Designing a minibinder against tRNA wybutosine-synthesizing protein 3

The target is tRNA wybutosine-synthesizing protein 3 from Saccharomycetales: MAAQNAFEQKKRAILNEIDSTQPDLSPKGTIDELCLPIIDLINASADMVTTSSCSGRVSVFLEGTKSYNGEVKIGGKGQGGKWLYVTHDREKVIGWLDELKSKSEFSFELSGKEIPTEKVTGSIRYILYKYEPFILHVKCRDFQAASKLYNTAMSCGFRESGIGSNNLVAIRINIKLDVPLGYLDETSGTLKFFVTPEYVSVLDSLSLSKFDENTRKMQALYDRIEKELINCAPDVNSKVNITPIETKEERRERKKREGMERQRQLKSPQNVL

The starting binder has 72 residues: GDEFYFLEFEADGYEFYVFAYRDDDYLYVLMLFKEEDGDEYDFFLFRRPRDADVYDIDFVDMKRLFMDDDYR

Predicted complex (target, then binder):
Amino acid sequence: MAAQNAFEQKKRAILNEIDSTQPDLSPKGTIDELCLPIIDLINASADMVTTSSCSGRVSVFLEGTKSYNGEVKIGGKGQGGKWLYVTHDREKVIGWLDELKSKSEFSFELSGKEIPTEKVTGSIRYILYKYEPFILHVKCRDFQAASKLYNTAMSCGFRESGIGSNNLVAIRINIKLDVPLGYLDETSGTLKFFVTPEYVSVLDSLSLSKFDENTRKMQALYDRIEKELINCAPDVNSKVNITPIETKEERRERKKREGMERQRQLKSPQNVL
Amino acid sequence: GDEFYFLEFEADGYEFYVFAYRDDDYLYVLMLFKEEDGDEYDFFLFRRPRDADVYDIDFVDMKRLFMDDDYR
């Protein structure tokens, strides 16, 4: 029986989870179909495996609260935070408010009235309208692979990208909206909007523009990864499934070399951070 | 000239230790974080334009997107 290295085992396990029919914890519960081309492209490489993705979305999120040992924090998943509406489909942006109103457990007031003065503290749970762009997380075999992917993404304008623990590359871009629309009146259980329908229409139009820019950037990223990381002319990267016994000294030397390469890349502003 | 920053704070049940270095070209950031009751650190390395203000970076959001299972 041939031995396999640790990355090969991790990749196989991750791919098996992706092929599972069990829903994940994301709001959608499944992988976005719009991400499948770039996911398949990356996963064709022996040196990479995707772990998380989002094609870009509009979300309407009700903030939660968090208890703590000295501060109240509003936002995120805390107590009671939830997505009121989420769509990855550009075609469903217009009309989201009507759809939410038809399905929601909350009462609605669309008044454009003042923000309630009795809730000037940080305890107000806002309703946030967001555009959230494409995100892709990729676990890489080693820092060299992570560094190459990171620099490719940065060159395509994904300038919020980074390299994390265990050679995880987060590919991120600043195509965003994040604005309050209203708040939850907990006494009445009513979602109170302090914006007009015309203002919502402006946000929807901006979101459609964000979807379009996001799509163009995703395609540019796909094309650049294909050209530079998948279809490049590697003389060395015949991925050999043969189980070459890496001696203890060979492994030590490889890890030393990879550590030195990571240090050089971290000190070069053009190649890493 | 070159500038060095160190930030330490707690948020969302995590401890954060942020090291930043600004040279002529970029602001480089190393963000370390761990759960308050944990013993293992994770990190996230990234860069920003030279003129970025370290105090304007939303490190909690960066951790959320790196660690969050809101995405598949």

The site includes the target's strand residues G162 to S165, I135, H137, L168 and A170, its loop residues K77 and R172, and helical positions such as Y150 and M154. Nothing here is measured in a laboratory: structures and effects on binding are all computed. Every substitution is in the binder, and each round is compared with the current lead, initially the starting design.

Round 1. What follows from V29I, F44A, R47L and F66M together? V29, in the third strand, has no steady target contact. In the fourth strand, F44 rests on target G162, I163 and A170, and R47 on M154 and L273; helical F66 covers target G164 and L168. Prediction: The set is expected to hurt greatly, and no reliable pose emerges. Losing two aromatic rings may leave the interface underpacked, but no single substitution can be blamed.

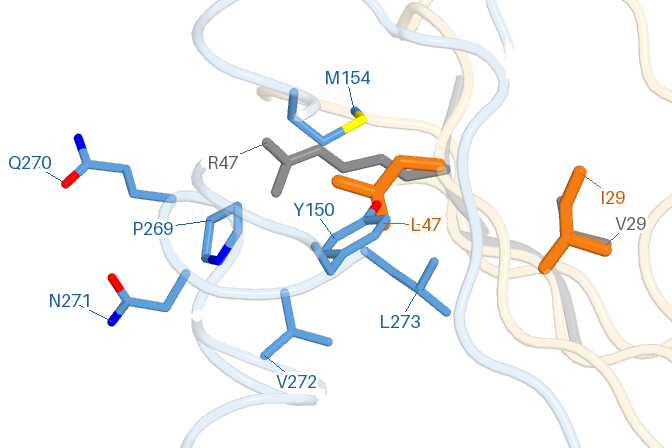
R47L and V29I, overlaid on the earlier pose near target Y150, M154 and L273, with old side chains gray, new ones orange and target residues blue. Dashes in these pictures mark polar contacts in a single prediction; the description keeps to bonds found in a majority of the models.

Round 2. How does the binder fare with L45I, R48W, F66R and D70N? Strand residue L45 forms a backbone hydrogen bond with target I163 and touches L273, while R48 lies against target E160, near the like-charged R172. F66 covers target G164 and L168, and loop residue D70 pairs with target K77. Prediction: This is predicted to weaken binding, leaving the binder's placement uncertain. Putting a charge on a nonpolar patch and removing a salt bridge are both plausible causes.

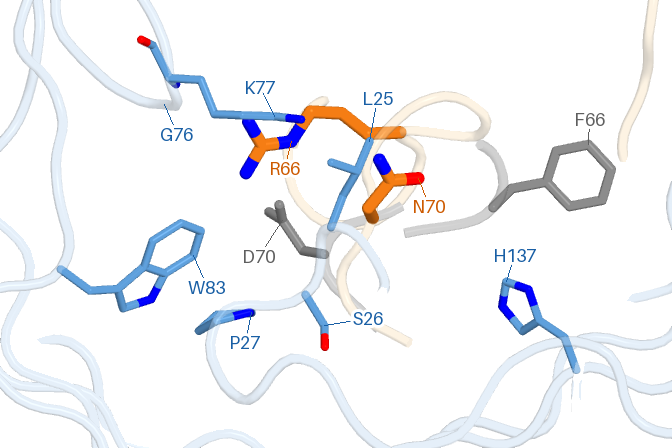
D70N and F66R, overlaid on the earlier pose near target K77, W83 and H137.

Round 3. What does F66Y do alone? It adds a hydroxyl to the ring lying on target G164 and L168. Prediction: Binding is expected to stay about the same, and the lead stands. Y66 keeps that packing and hydrogen-bonds to the target's S165 backbone. Binder L65 trades a backbone hydrogen bond to target H137 for one to R172, while binder D61 and D69 lose target R172 and L25, respectively. Gains and losses may cancel.

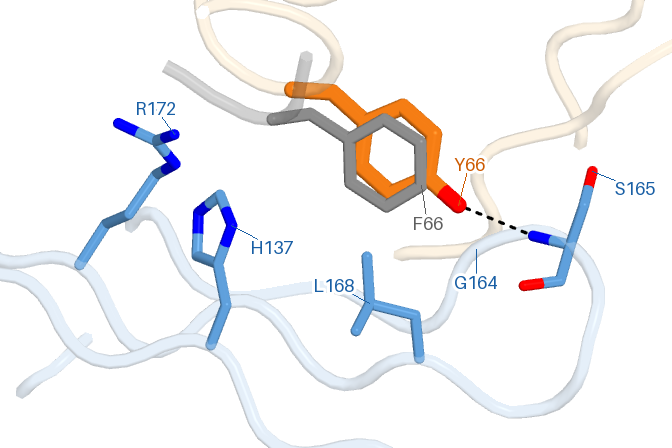
F66Y beside target G164, S165 and L168.

Round 4. What is the effect of R72V? The binder's terminal arginine forms a salt bridge with target D24, lies against T30 and I31, and hydrogen-bonds to the E17 backbone and to S53. Prediction: It is predicted to destabilize the complex severely, with no dependable pose. Valine is short and uncharged, so it probably cannot replace arginine's reach or its pairing with target D24.

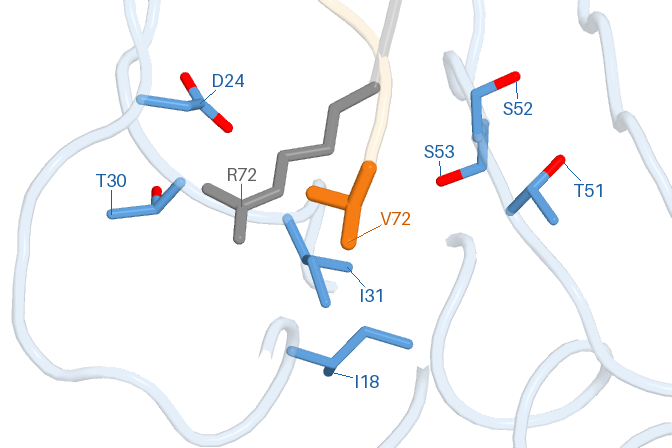
R72V among target D24, T30, I31 and S53.

Round 5. And R72F, which places a large ring where arginine meets target D24, T30 and I31? Prediction: This is expected to hurt badly too, and the binder finds no settled position. Bulk alone seems insufficient, since phenylalanine offers neither charge nor side-chain hydrogen bonds.

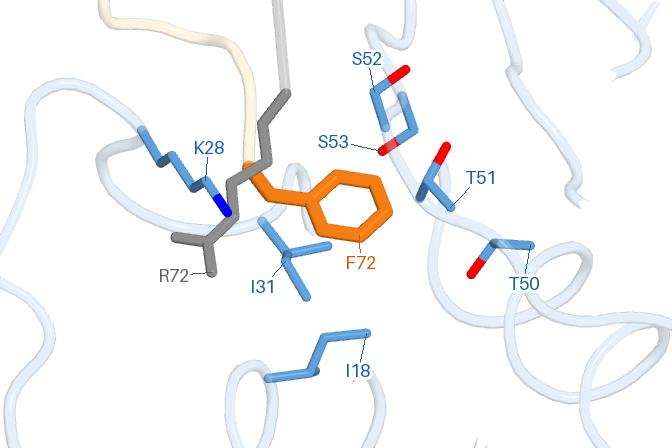
R72F near target I18, I31 and S53.

Round 6. What comes of Y28L, L45I, D61G and D70M? Y28, in the third strand, touches target L273, as does L45, which also bonds to the I163 backbone. Helical D61 and loop residue D70 pair with target R172 and K77. Prediction: The combination is predicted to weaken binding and yields no trustworthy pose. Both acidic partners disappear and glycine may loosen the helix, though these effects cannot be separated.

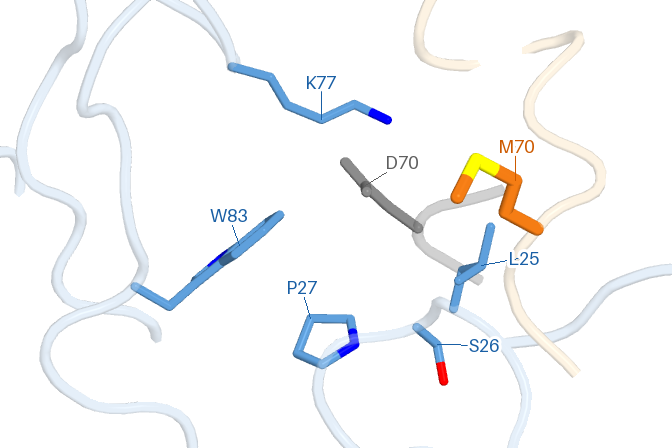
D70M, overlaid on the earlier pose near target L25, K77 and W83.

Round 7. How do F44I, L65W, D70N and R72E play out? F44 covers target G162, I163 and A170. Helical L65 sits on target I135 and R172, its backbone bonded to H137, while D70 and R72 pair with target K77 and D24. Prediction: A large destabilization of the complex is predicted, without a reliable pose. Reversing the terminal charge is a suspect, but so is reshaping two packed side chains.

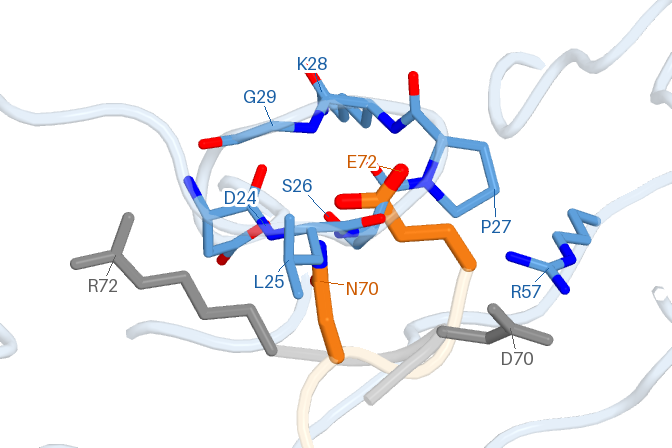
R72E and D70N, overlaid on the earlier pose near target D24, L25 and R57.

Round 8. What about D23E, Y28L, F44W and L45D? Loop residue D23 makes no steady contact. Y28 and L45 touch target L273, L45 bonds to the I163 backbone, and F44 lies over target G162, I163 and A170. Prediction: These are expected to hurt, and the pose is unresolved. Aspartate is a poor strand former and tryptophan may crowd the patch; neither idea is tested separately.

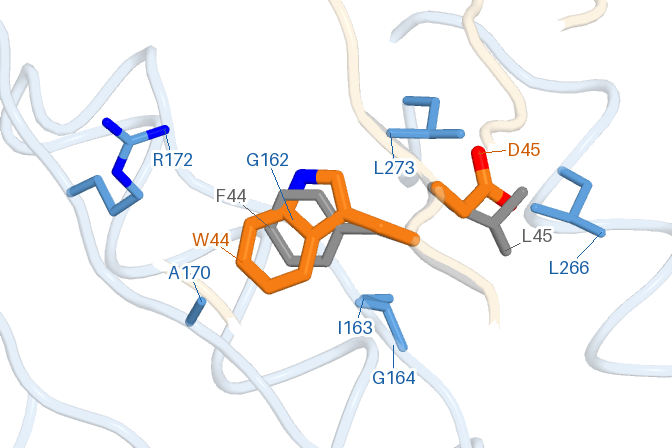
F44W and L45D, overlaid on the earlier pose near target G162, I163, A170 and L273.

Round 9. What does R72E do by itself, reversing the charge that pairs with target D24? Prediction: It is predicted to weaken binding sharply, again with no credible pose. Glutamate would probably repel target D24. Since valine and phenylalanine also fare badly, the shared cause is more likely the loss of arginine's own interactions.

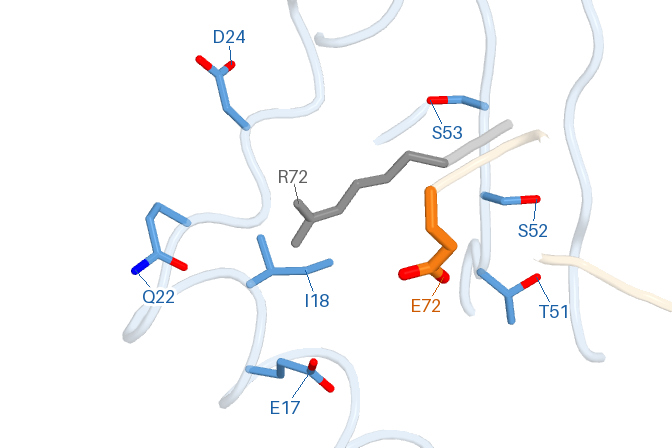
R72E near target E17, D24 and S53.

Round 10. Where do Y26L, F43S, F66Y and D70A lead? Y26, in the third strand, has no steady contact. Strand residue F43 lies on target G164 and S165 and pairs with the S165 backbone; F66 covers target G164 and L168, and D70 pairs with target K77. Prediction: The set is expected to hurt greatly, giving no convincing pose. F66Y alone is neutral, so suspicion falls on the others, particularly the lost ring at 43 and lost charge at 70.

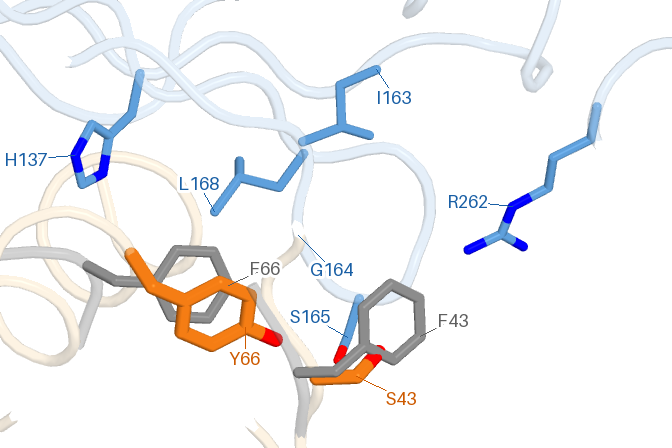
F66Y and F43S, overlaid on the earlier pose near target G164, S165 and L168.

Round 11. What happens with Y41F, D42E, F43W and F66Y? Loop residue Y41 only grazes target S165, whereas D42 presses against it and hydrogen-bonds to it. F43 lies on target G164 and S165, and F66 on G164 and L168. Prediction: The set is predicted to stabilize the complex, and all four substitutions enter the new lead. The pose shifts: W43 and Y66 preserve the packing, and W43 the backbone bonds, while F41 has no steady contact and E42 merely brushes target S165. Binder Y71 gains target R57, and binder D69 leaves target L25. Tryptophan's broader ring may cover the exposed backbone at glycine better, but its contribution is not isolated.

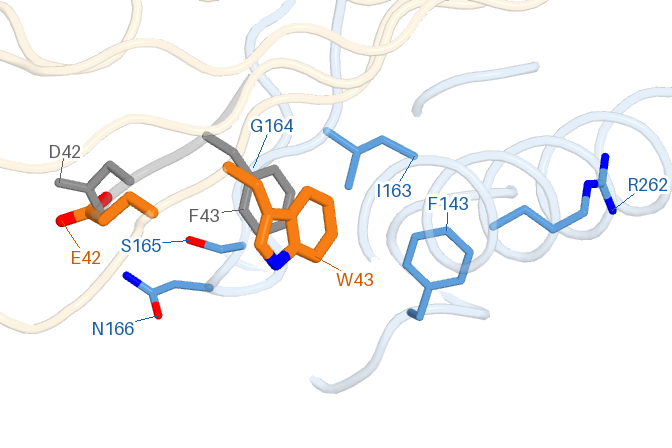
F43W and D42E near target F143, G164 and S165.

Round 12. Does D12E matter? In the current lead, this loop aspartate only skims target V72 and K73. Prediction: The substitution is expected to hurt. E12 has no steady contact, the pose moves, and binder Y71 loses target R57. These small changes do not clearly explain the result.

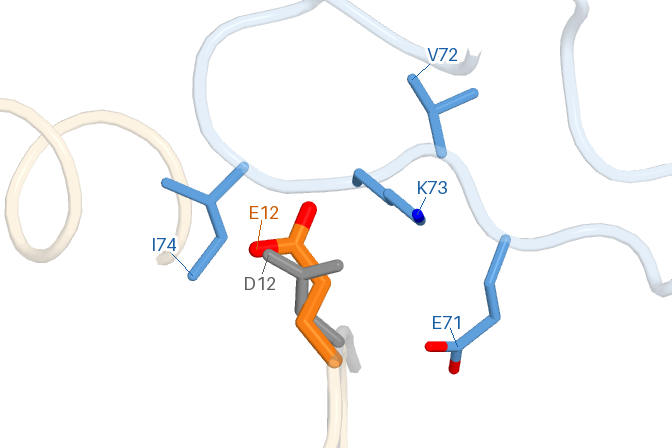
D12E near target V72 and K73.

Round 13. What is the effect of Y21N, at a second-strand position with no steady target contact? Prediction: It is predicted to destabilize the complex markedly, and no reliable pose remains. Contacts offer no explanation; the tyrosine may support the binder's own sheet, for which asparagine is less suited.

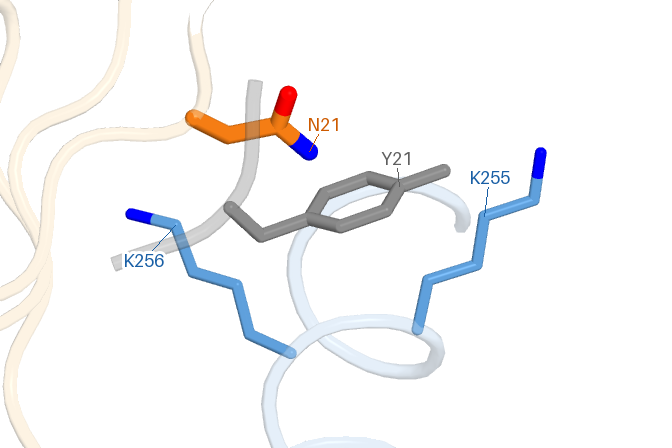
Y21N, overlaid on the earlier pose near target K255 and K256.

Round 14. How do F4Q, Y28D, R47Y and R72T compare with the lead? Strand residues F4 and Y28 lack steady contacts here. R47 lies on target Y150 and M154 and hydrogen-bonds to Y150 and N151, while R72 engages target D24, T30, I31 and S53. Prediction: Binding is predicted to weaken, with the binder in a different pose. D28 forms a salt bridge with target K267, and Y47 rests on target Y150, M154 and K267, but Q4 and T72 hold nothing steadily. The new contacts apparently fail to offset the lost arginine interactions.

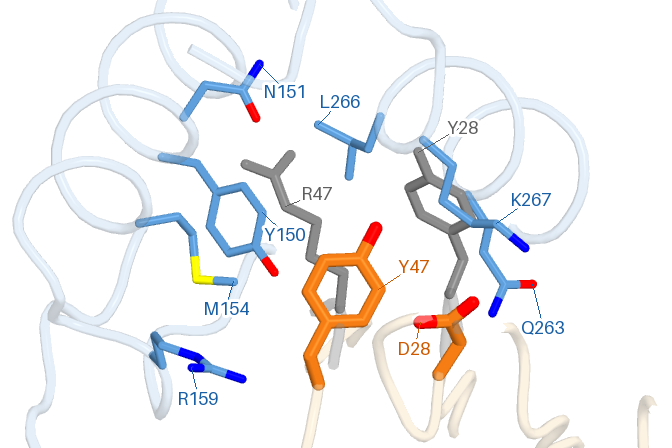
R47Y and Y28D near target Y150, M154 and K267.

Round 15. What does K63F do, at a helix position with no steady target contact? Prediction: It is predicted to strengthen binding greatly and is kept in the new lead. F63 makes no steady contact either, but the pose shifts. Binder L65 gains target A170, and binder D68 hydrogen-bonds to target S52 and meets H137; binder R47 and Y71 stop packing on target Y150 and R57. The benefit looks indirect, perhaps because the ring seats the helix against the binder's own sheet.

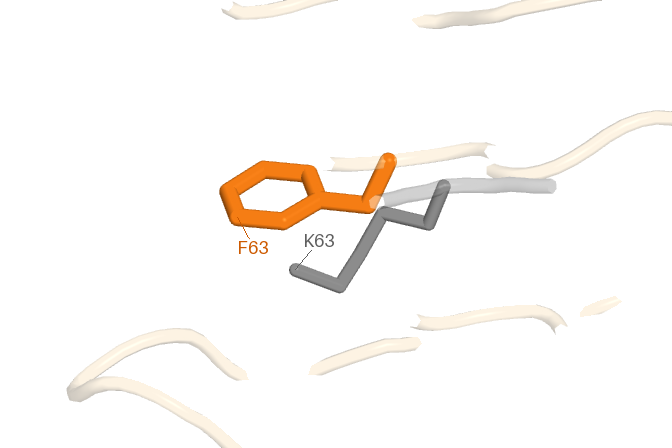
K63F, with no target residue close enough to be drawn.

Round 16. What follows from F44N? The ring now spans target G162, I163, G164 and A170. Prediction: This is expected to hurt substantially, so the lead is unchanged. N44 scarcely reaches target I163 and G164, the pose shifts, and binder L65 loses target I135, H137 and A170. A small polar side chain probably cannot fill this nonpolar patch or support the neighbouring helix.

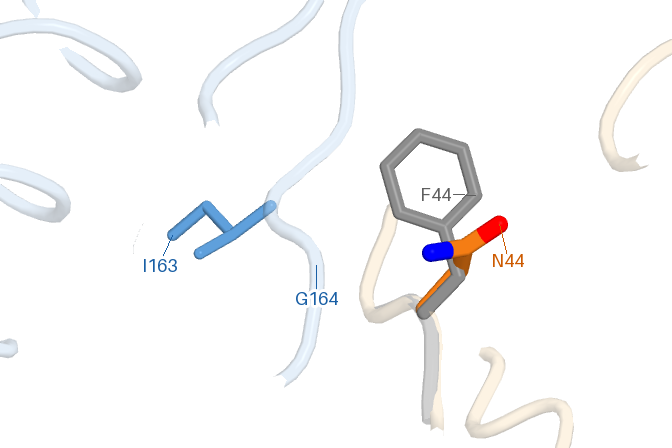
F44N near target I163 and G164, with the old binder overlaid on the new pose.

The best design overall comes from round 15 and carries Y41F, D42E, F43W, K63F and F66Y: GDEFYFLEFEADGYEFYVFAYRDDDYLYVLMLFKEEDGDEFEWFLFRRPRDADVYDIDFVDMFRLYMDDDYR

Its interface is modelled with confidence, and it is predicted to bind far better than the starting design.

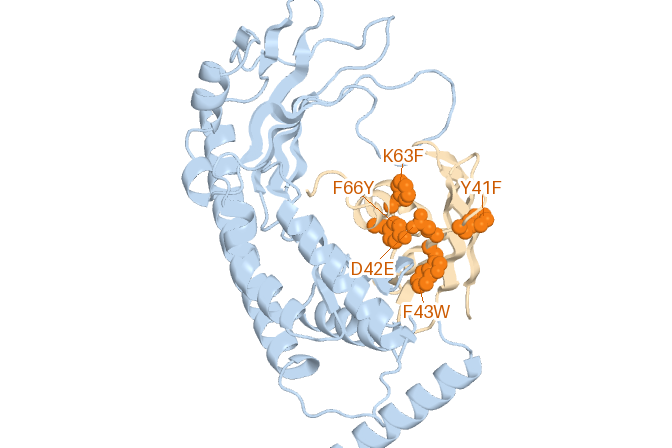
The whole final complex, with the target pale blue, the binder pale orange and side chains that differ from the start as orange spheres.

For this target, the predictions favor a binder strand that pairs with the backbone of target I163 and S165 through positions 45 and 43, with aromatic side chains at 43 and 44 covering target G162 to S165 and A170. Alongside, they favor a helix offering leucine at 65 to target I135 and A170, and an aromatic ring at 66 to target G164 and L168. Around this core, binder D61 and D70 pair with target R172 and K77, D68 bonds to target S52, and D23 and D25 meet target R251, R254 and K255, though none of these acids is tested alone.

The predictions also favor Y21 and F63, probably as support for the binder's fold, and aspartate over glutamate at 12. They argue against a small polar residue at 44 and against replacing R72, whose hold near target D24 appears important in earlier leads, although it is not among the final model's steady contacts.